Mutations in a minibinder against a PLAT domain-containing protein

An exposed phenylalanine, on a strand beside a leucine and a second phenylalanine, marked the site on this target, a PLAT domain-containing protein from Orbiliaceae (possibly one domain of it). All structures and effects described here came from a computational model and remain plausible predictions that no experiment has checked.

Target sequence: MAPAYSITITIKNDADFPLTFTGHGGQTGSDFEKYPPQVISGHSSETFKETLDEIKDSEEGNASWNMLDQENFDFIDLKLTWLSGQEPSFKAEITGDDNEKYELTSTVDGSTTVNVTVTLSKK

Starting binder, 86 residues: SSKYFQIAFVRENKKTGEDEAVYMTLFVDDDGAHIIEPIIAPPELYDEIVEEYGKGDIPLYIVEGENVKEKARKLIEEMIEELLNQ

Computed backbone of the complex, before any changes:
Amino acid sequence: MAPAYSITITIKNDADFPLTFTGHGGQTGSDFEKYPPQVISGHSSETFKETLDEIKDSEEGNASWNMLDQENFDFIDLKLTWLSGQEPSFKAEITGDDNEKYELTSTVDGSTTVNVTVTLSKK
Amino acid sequence: SSKYFQIAFVRENKKTGEDEAVYMTLFVDDDGAHIIEPIIAPPELYDEIVEEYGKGDIPLYIVEGENVKEKARKLIEEMIEELLNQ
């Protein structure tokens, strides 16, 4: 049977250096149908998916990666958070050394079957 | 041989102007160097971090002196070349 909520997140790494997984958490009672990728190579995309059989008040789902910008020796962190509900939410942010050299954009579609694309690029 | 190495140094955080101890383990593959588990701490903890976390079998490289950022960048570039050499 279809889950009550699903989110499919595609991360498009348009930067020159790999994103390396640093951690995740699922919404309470959720399942990762596909786990967050350990590595997202430069100029590559990876997809992961979380499902939830019952929408509850819960802790936000989250996932994060870091990137070493080997040209500038800068540490850049990518963090994603999401929450199910009648008004689902999604947030993507970057932090770290000279993160203003990078641009992060995202698109979000749907409410109970959510599709997200996050794109990291160097300005 | 090992595709892992460790690097430790003290750097100035250019946003705050304060020094930071940095220790990290890197994994090297065709995409370059991947930071596995960085530690950023107050500089007074540097010696303790190096002693505690540098006791393993993974080679640890200490970067010291002036221009630590450029030295660290060059060391990482050299380690990528060395570990990916045929």
């Amino acid at each position: 049977m279809a889950p009550a909520y699903s989110i499919t997140i595609t991360i498009k790494n348009d930067a020159d250096f790999p994103l390396t997984f640093t951690g995740h958490g699922g919404q309470t009672g959720s399942d990762f149908e596909k786990y967050p990728p350990q590595v997202i190579s430069g100029h590559s995309s990876e997809t992961f998916k979380e499902t939830l059989d019952e929408i509850k008040d819960s802790e936000e789902g989250n996932a994060s990666w870091n990137m070493l910008d080997q040209e500038n020796f800068d540490f850049i962190d990518l963090k994603l958070t999401w929450l199910s509900g009648q008004e689902p939410s999604f947030k993507a942010e970057i932090t770290g050394d000279d993160n203003e050299k990078y641009e992060l954009t995202s698109t979000v579609d749907g409410s109970t079957t959510v599709n997200v694309t996050v794109t990291l690029s160097k300005k | 041989s090992s595709k892992y190495f460790q690097i430790a140094f003290v750097r100035e955080n250019k946003k705050t102007g304060e020094d930071e101890a940095v220790y990290m383990t890197l994994f090297v593959d065709d995409d370059g160097a991947h930071i596995i588990e960085p530690i950023i701490a107050p500089p007074e903890l540097y010696d303790e971090i190096v002693e505690e976390y540098g006791k393993g079998d993974i080679p640890l490289y200490i970067v010291e002196g002036e221009n630590v950022k450029e030295k660290a960048r060059k060391l990482i570039e050299e380690m990528i070349e060395e570990l990916l050499n045929q």

That phenylalanine, target Phe73, lay among binder Phe9 and Met24 on the first two strands and Lys69, Ala72 and Ile76 on the second helix. On the binder's third strand, Ile35 covered target Leu68 and Phe75, while His34 met target Pro18, Thr20 and Val39. Binder Arg11, Lys14 and Lys69 formed salt bridges with target Asp97, Asp98 and Asp74, respectively. Each variant was made from, and compared with, the best design so far.

H34E was expected to reduce affinity. The binder's histidine had rested against target Pro18, Thr20 and Val39 and hydrogen-bonded to Thr20, whereas the glutamate variant could not be placed reliably. A carboxylate was probably a poor substitute for a ring on this largely nonpolar patch.

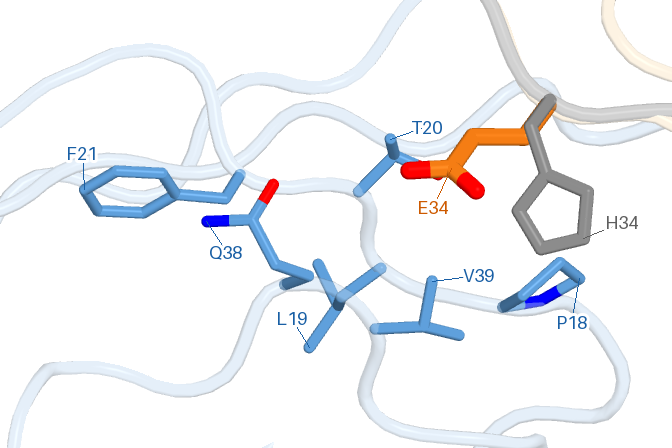
H34E is laid onto the earlier design's pose, with the old side chain gray, the new one orange and target residues, including Pro18, Thr20 and Val39, blue. These views use one predicted model apiece and draw its polar contacts as dashes; the discussion ignores those that don't recur across predictions.

D31P, in the loop before the binder's third strand, was computed to be unfavorable. The aspartate had touched target Pro18 and Ser41 and hydrogen-bonded to the serine. With proline, no dependable complex emerged, perhaps because its ring restricted the loop's backbone.

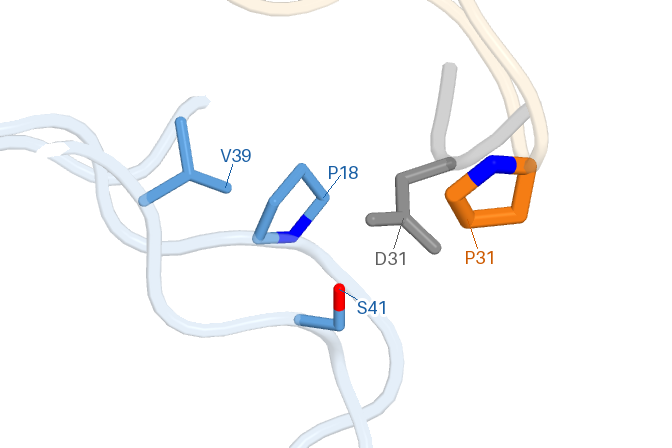
D31P is shown with target Pro18, Val39 and Ser41.

The predicted effect of R73Y, on the binder's second helix, was negative. The arginine had only grazed target Gln70, Glu71 and Phe73, and the variant's placement was uncertain, so the contacts offered little explanation.

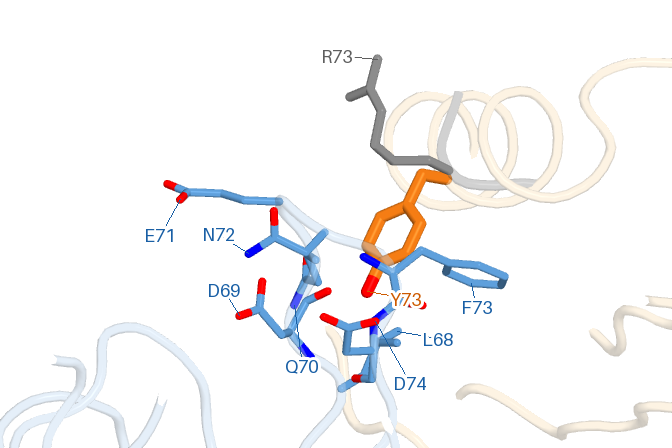
R73Y is laid onto the earlier design's pose near target Gln70, Glu71 and Phe73.

I76V, on the same helix, was expected to enhance affinity. Valine kept the contact with target Phe73 but no longer reached Leu68. Binder Ala33 now met target Gln70, while binder Asp31 stopped packing against target Ser41. Removing a methyl group may have let the third strand settle closer to the target. The mutation was carried forward.

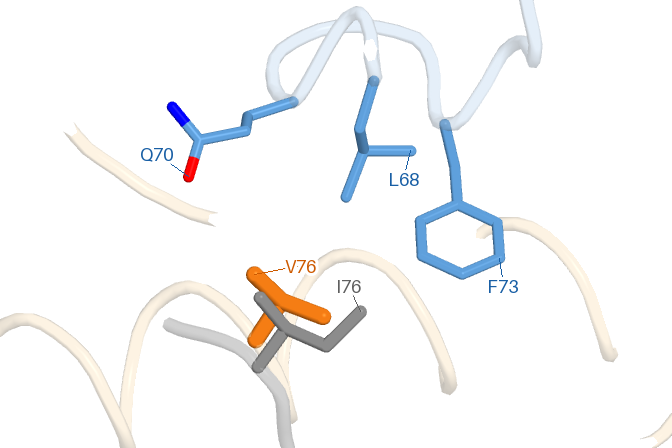
I76V is shown with target Leu68, Gln70 and Phe73.

The A72I variant was expected to be a much weaker binder. The alanine, on the second helix, had sat directly against target Phe73, and with isoleucine the model found no convincing arrangement. There was probably too little room between helix and ring for a branched side chain.

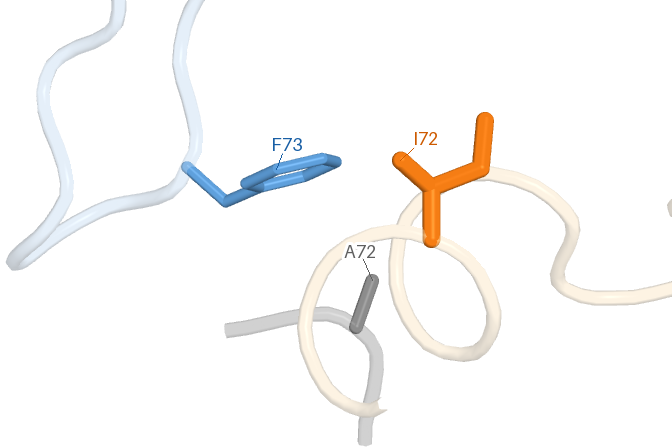
A72I appears beside target Phe73.

L26F+D31G was computed to be strongly unfavorable. Binder Leu26, on the second strand, had only brushed target Leu68, while binder Asp31 had touched target Pro18 and hydrogen-bonded to Ser41. The variant had no well-defined position on the target. Crowding by the new ring or a looser loop could have been responsible, and the two could not be separated.

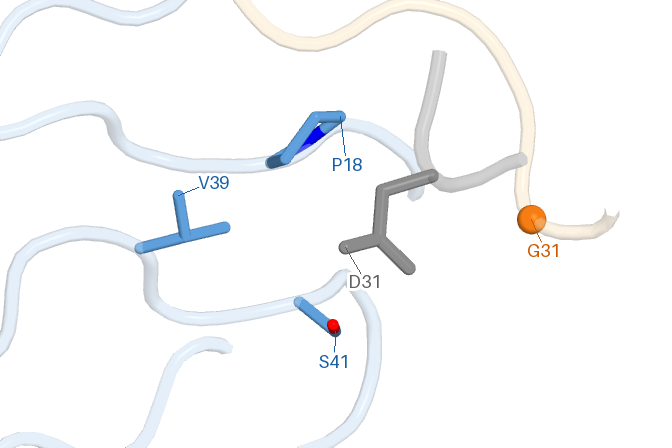
D31G is shown with target Pro18, Val39 and Ser41.

G32F, on the third strand, had a positive predicted effect. Glycine had scarcely reached target Pro18 and Gln70, whereas phenylalanine lay against Phe17 and Pro18, likely burying nonpolar surface on that target loop. Next to it, binder Asp31 exchanged its hydrogen bond to target Ser41 for a backbone hydrogen bond with Gln70. G32F joined I76V in the best design so far.

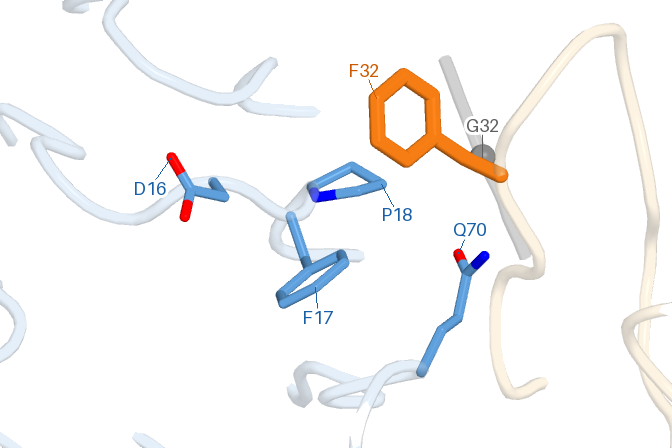
G32F is shown with target Asp16, Phe17, Pro18 and Gln70.

A33S was expected to reduce affinity sharply. Binder Ala33 had made a backbone hydrogen bond with target Gln70, which serine could in principle have kept, yet the variant could not be positioned with confidence. Its hydroxyl may have been poorly accommodated near the nonpolar target Leu68.

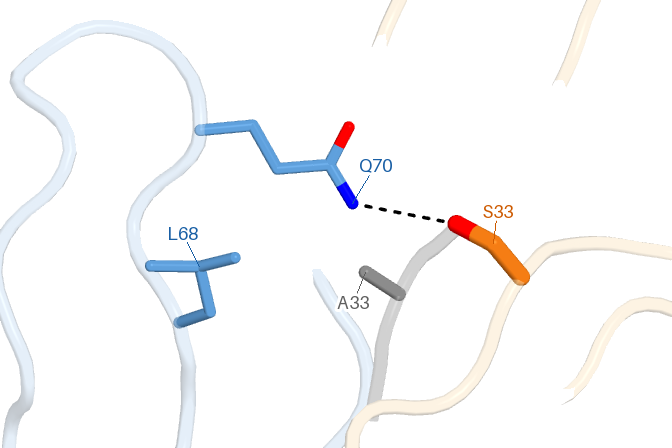
A33S appears with target Leu68 and Gln70.

For I35F+R73Y, the predicted effect was strongly negative. Binder Ile35 had covered target Asn66, Leu68 and Phe75, and binder Arg73 had leaned on target Glu71. No reliable complex was obtained with the two aromatics. R73Y had already been unfavorable alone in the starting design, and the ring at position 35 may have added crowding, though its share was unknown.

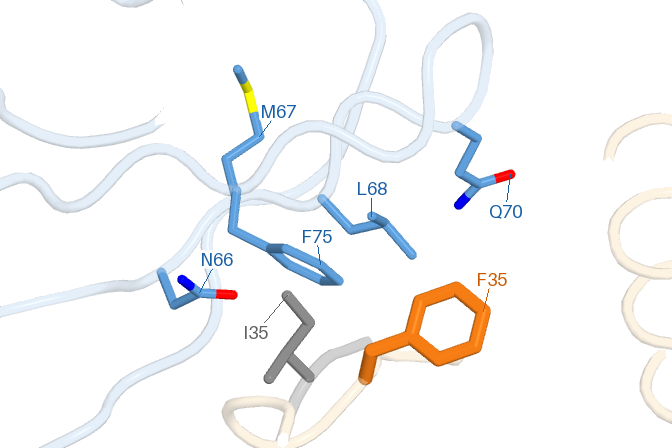
I35F is shown with target Asn66, Leu68 and Phe75.

A33L was computed to be highly unfavorable. Leucine kept the backbone hydrogen bond with target Gln70 and added packing against Leu68 and Gln70, and binder Lys69 gained a hydrogen bond to the backbone of target Asn72. These gains did not explain the result. Taken with A33S, it suggested that this position needed a side chain both small and nonpolar.

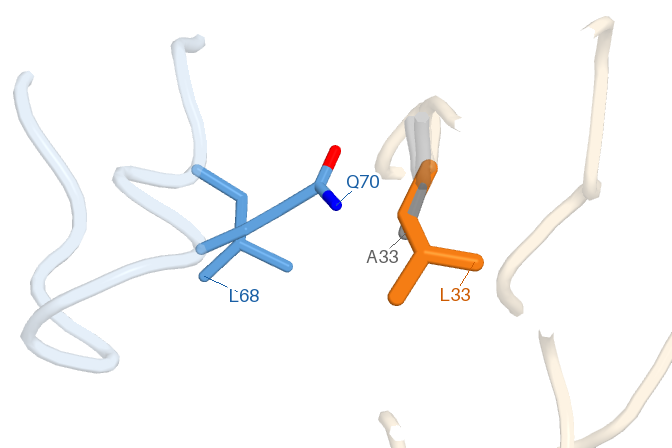
A33L appears with target Leu68 and Gln70.

A72G was expected to leave affinity about the same. Glycine gave up most of the alanine's contact with target Phe73, and binder Lys69 also left that ring, while binder Val76 reached target Gln70. Position 72 apparently tolerated losing bulk far better than gaining it. Alanine was retained.

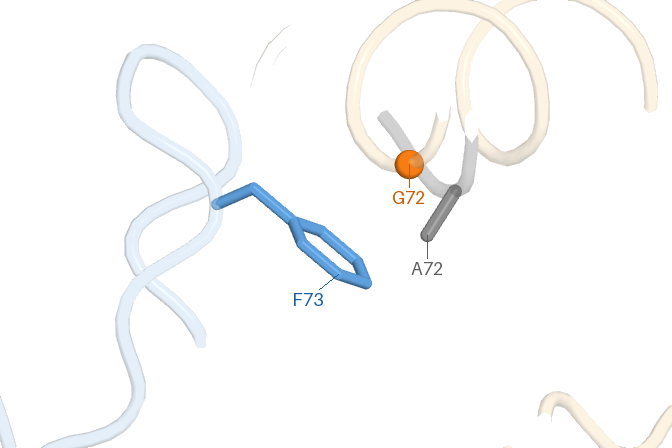
A72G is shown beside target Phe73.

The F9Y+M24L variant was expected to be a much stronger binder. The partners of these two strand positions did not change: tyrosine still met target Phe73, and leucine still met Phe73 and Phe75. Binder Arg11 lost its contact with target Phe75, and binder Lys69 a salt bridge with target Asp98, so no new contact accounted for the gain. Leucine, being less flexible than methionine, may have fitted the rings at lower cost, but neither mutation was tried alone. Both were carried forward.

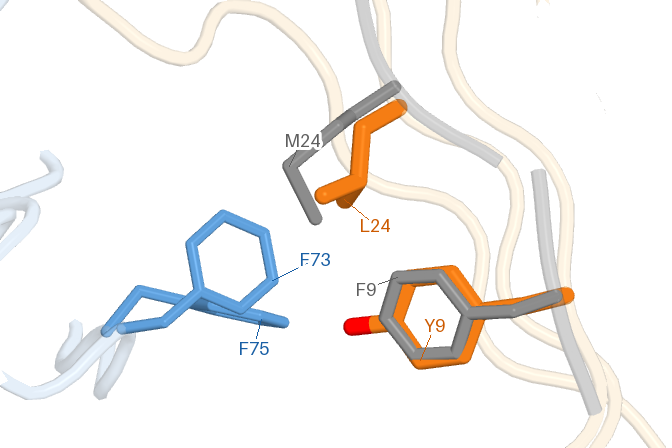
F9Y+M24L is shown with target Phe73 and Phe75.

P43A, in the binder's first helix, was computed to be unfavorable. Neither residue made lasting contact with the target, so the interface gave no explanation, and any effect may have run through the binder's own fold.

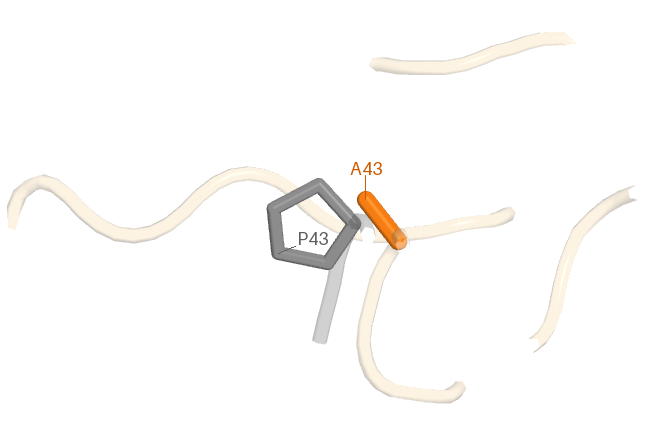
P43A is shown with no target residue close enough to be drawn.

F32Y+I35P was expected to reduce affinity. Tyrosine kept the contacts with target Phe17 and Pro18, extended to Leu68 and Gln70, and hydrogen-bonded to the Leu68 backbone. Proline held on to target Asn66 and Leu68 but lost Phe75. Elsewhere, binder Lys15 gained a hydrogen bond to the backbone of target Gly96, and binder Arg73 left target Glu71. Proline lacks the amide hydrogen used in strand pairing, which made it the likelier cause, although the tyrosine could not be cleared.

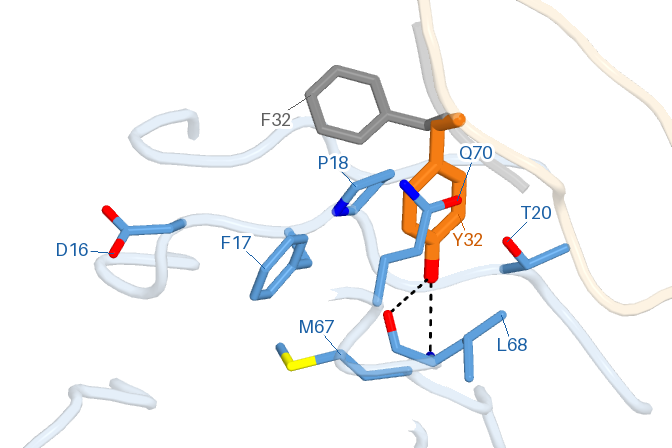
F32Y is shown with target Phe17, Pro18, Leu68 and Gln70.

The predicted effect of F27M, on the second strand, was negative. The phenylalanine had rested on target Thr20, whereas methionine found no consistent partner. Binder Val22 picked up target Phe75, and binder Arg73 lost target Glu71. A rigid ring probably covered the threonine better than a flexible chain could.

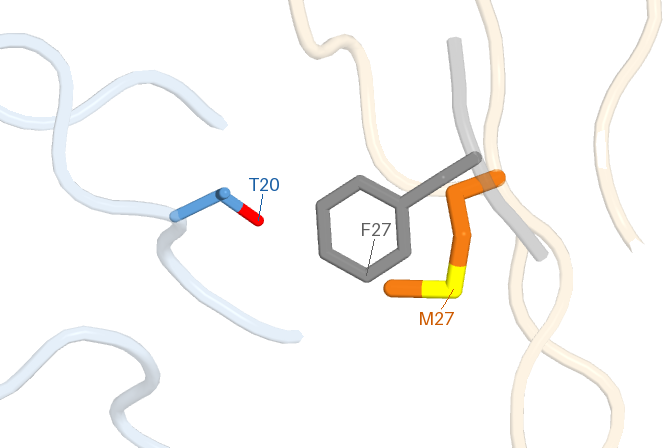
F27M appears beside target Thr20.

D31A+I35L was computed to be roughly neutral and was not kept. Alanine lost the backbone hydrogen bond with target Gln70, while leucine preserved the contacts with target Asn66, Leu68 and Phe75 and added Met67. Again binder Val22 gained target Phe75 and binder Arg73 lost target Glu71. Either both mutations were tolerated or their effects cancelled.

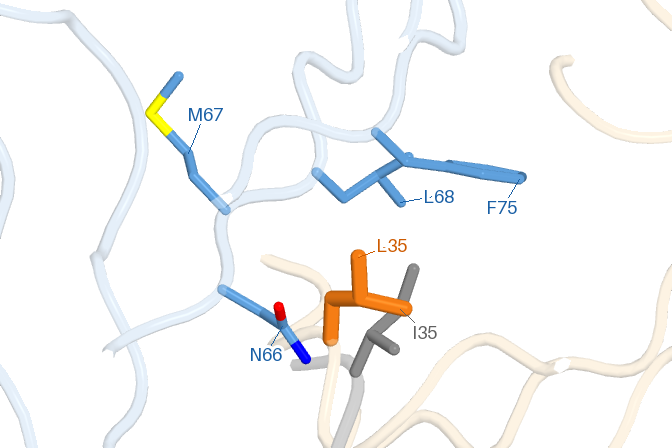
I35L is shown with target Asn66, Met67, Leu68 and Phe75.

Y9F+P38L was expected to make little difference to affinity. Position 9 stayed against target Phe73, and the loop leucine reached target Phe75, which proline had only skimmed. Binder Arg11 and Val22 also gained that ring, and binder Leu26 met target Leu68, but binder Ile35 lost target Phe75 and binder His34 lost its packing and hydrogen bond with target Thr20. The result hinted that M24L had mattered more than F9Y, although P38L could have masked a loss. Neither mutation was adopted.

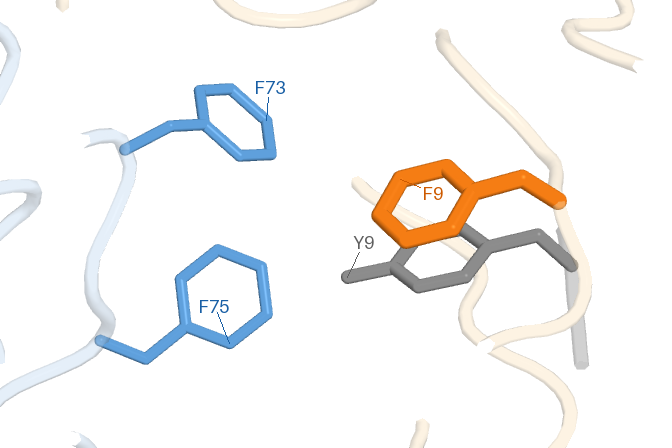
Y9F is shown with target Phe73 and Phe75.

The I36T variant was expected to be a far weaker binder. The third-strand isoleucine had made only glancing contact with target Thr20 and Phe21, too little to explain why the variant had no trustworthy placement. A polar side chain may have disturbed the packing that supported this strand.

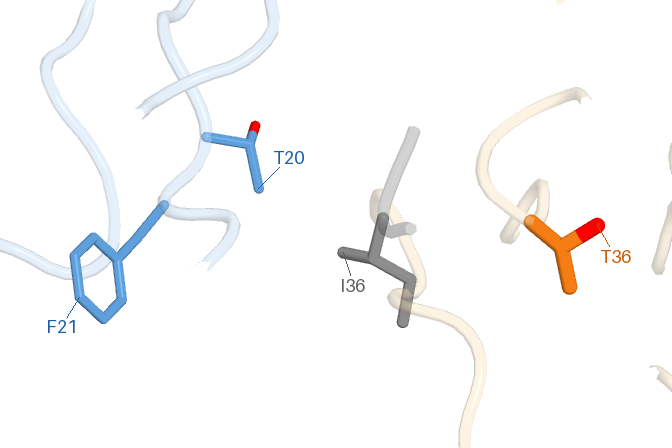
I36T is laid onto the earlier design's pose beside target Thr20 and Phe21.

H34Y+I35Q had a strongly negative predicted effect. Tyrosine stayed on target Pro18 and Val39 but lost the histidine's packing and hydrogen bond with Thr20. Glutamine hydrogen-bonded to target Asn66 and still touched Phe75, but gave up Leu68. The new polar contact probably could not repay these losses, though the cost could not be assigned to either mutation alone.

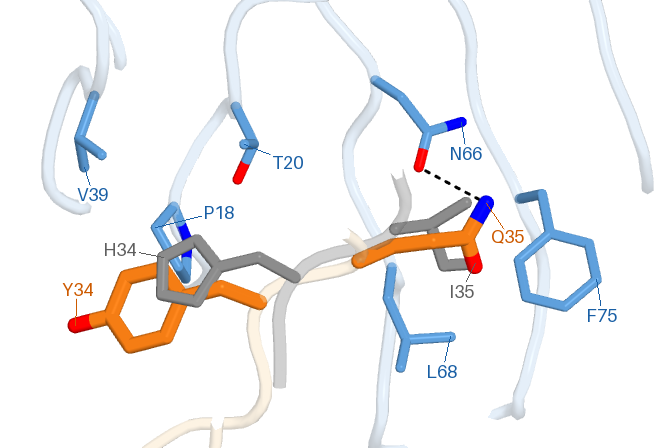
H34Y+I35Q is shown with target Pro18, Thr20, Val39, Asn66, Leu68 and Phe75.

The best design overall carried F9Y+M24L+G32F+I76V. It was expected to be a much stronger binder than the starting design, and its interface was modelled with confidence.

Final binder: SSKYFQIAYVRENKKTGEDEAVYLTLFVDDDFAHIIEPIIAPPELYDEIVEEYGKGDIPLYIVEGENVKEKARKLVEEMIEELLNQ

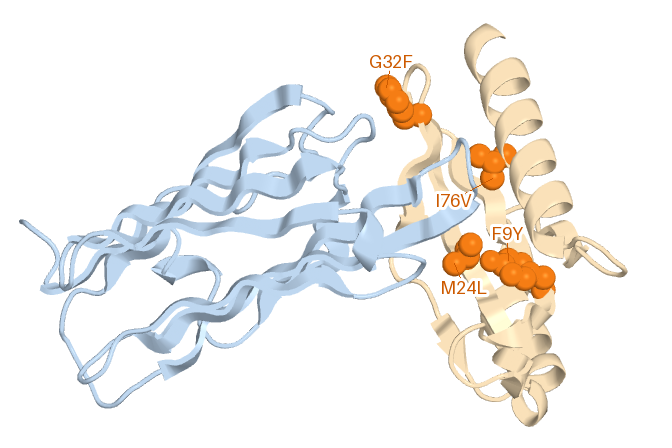
The whole final complex is shown with the target pale blue, the binder pale orange and the side chains that differ from the start as orange spheres.

The predictions favored a close, largely nonpolar fit around target Phe73: an aromatic ring at binder position 9, leucine at 24 reaching on to target Phe75, a very small residue at 72 and valine at 76. Arginine was preferred to tyrosine at binder position 73. Salt bridges from binder Arg11 and Lys69 to target Asp97 and Asp74 bordered this patch, though neither binder residue was varied.

Along the binder's third strand, the predictions favored phenylalanine at 32 against target Phe17 and Pro18, alanine at 33 with its backbone bonded to target Gln70, and histidine at 34 on target Thr20, which binder Phe27 also covered. Position 35 appeared to suit isoleucine or leucine over target Leu68 and Phe75, on the evidence of paired mutations only. The changes to avoid were added bulk at 33 or 72, a hydroxyl at 33 or 36, glutamate at 34, methionine at 27, and proline at 31 and probably 35. Binder Ile36 and Pro43 were best left in place, despite having little or no contact with the target.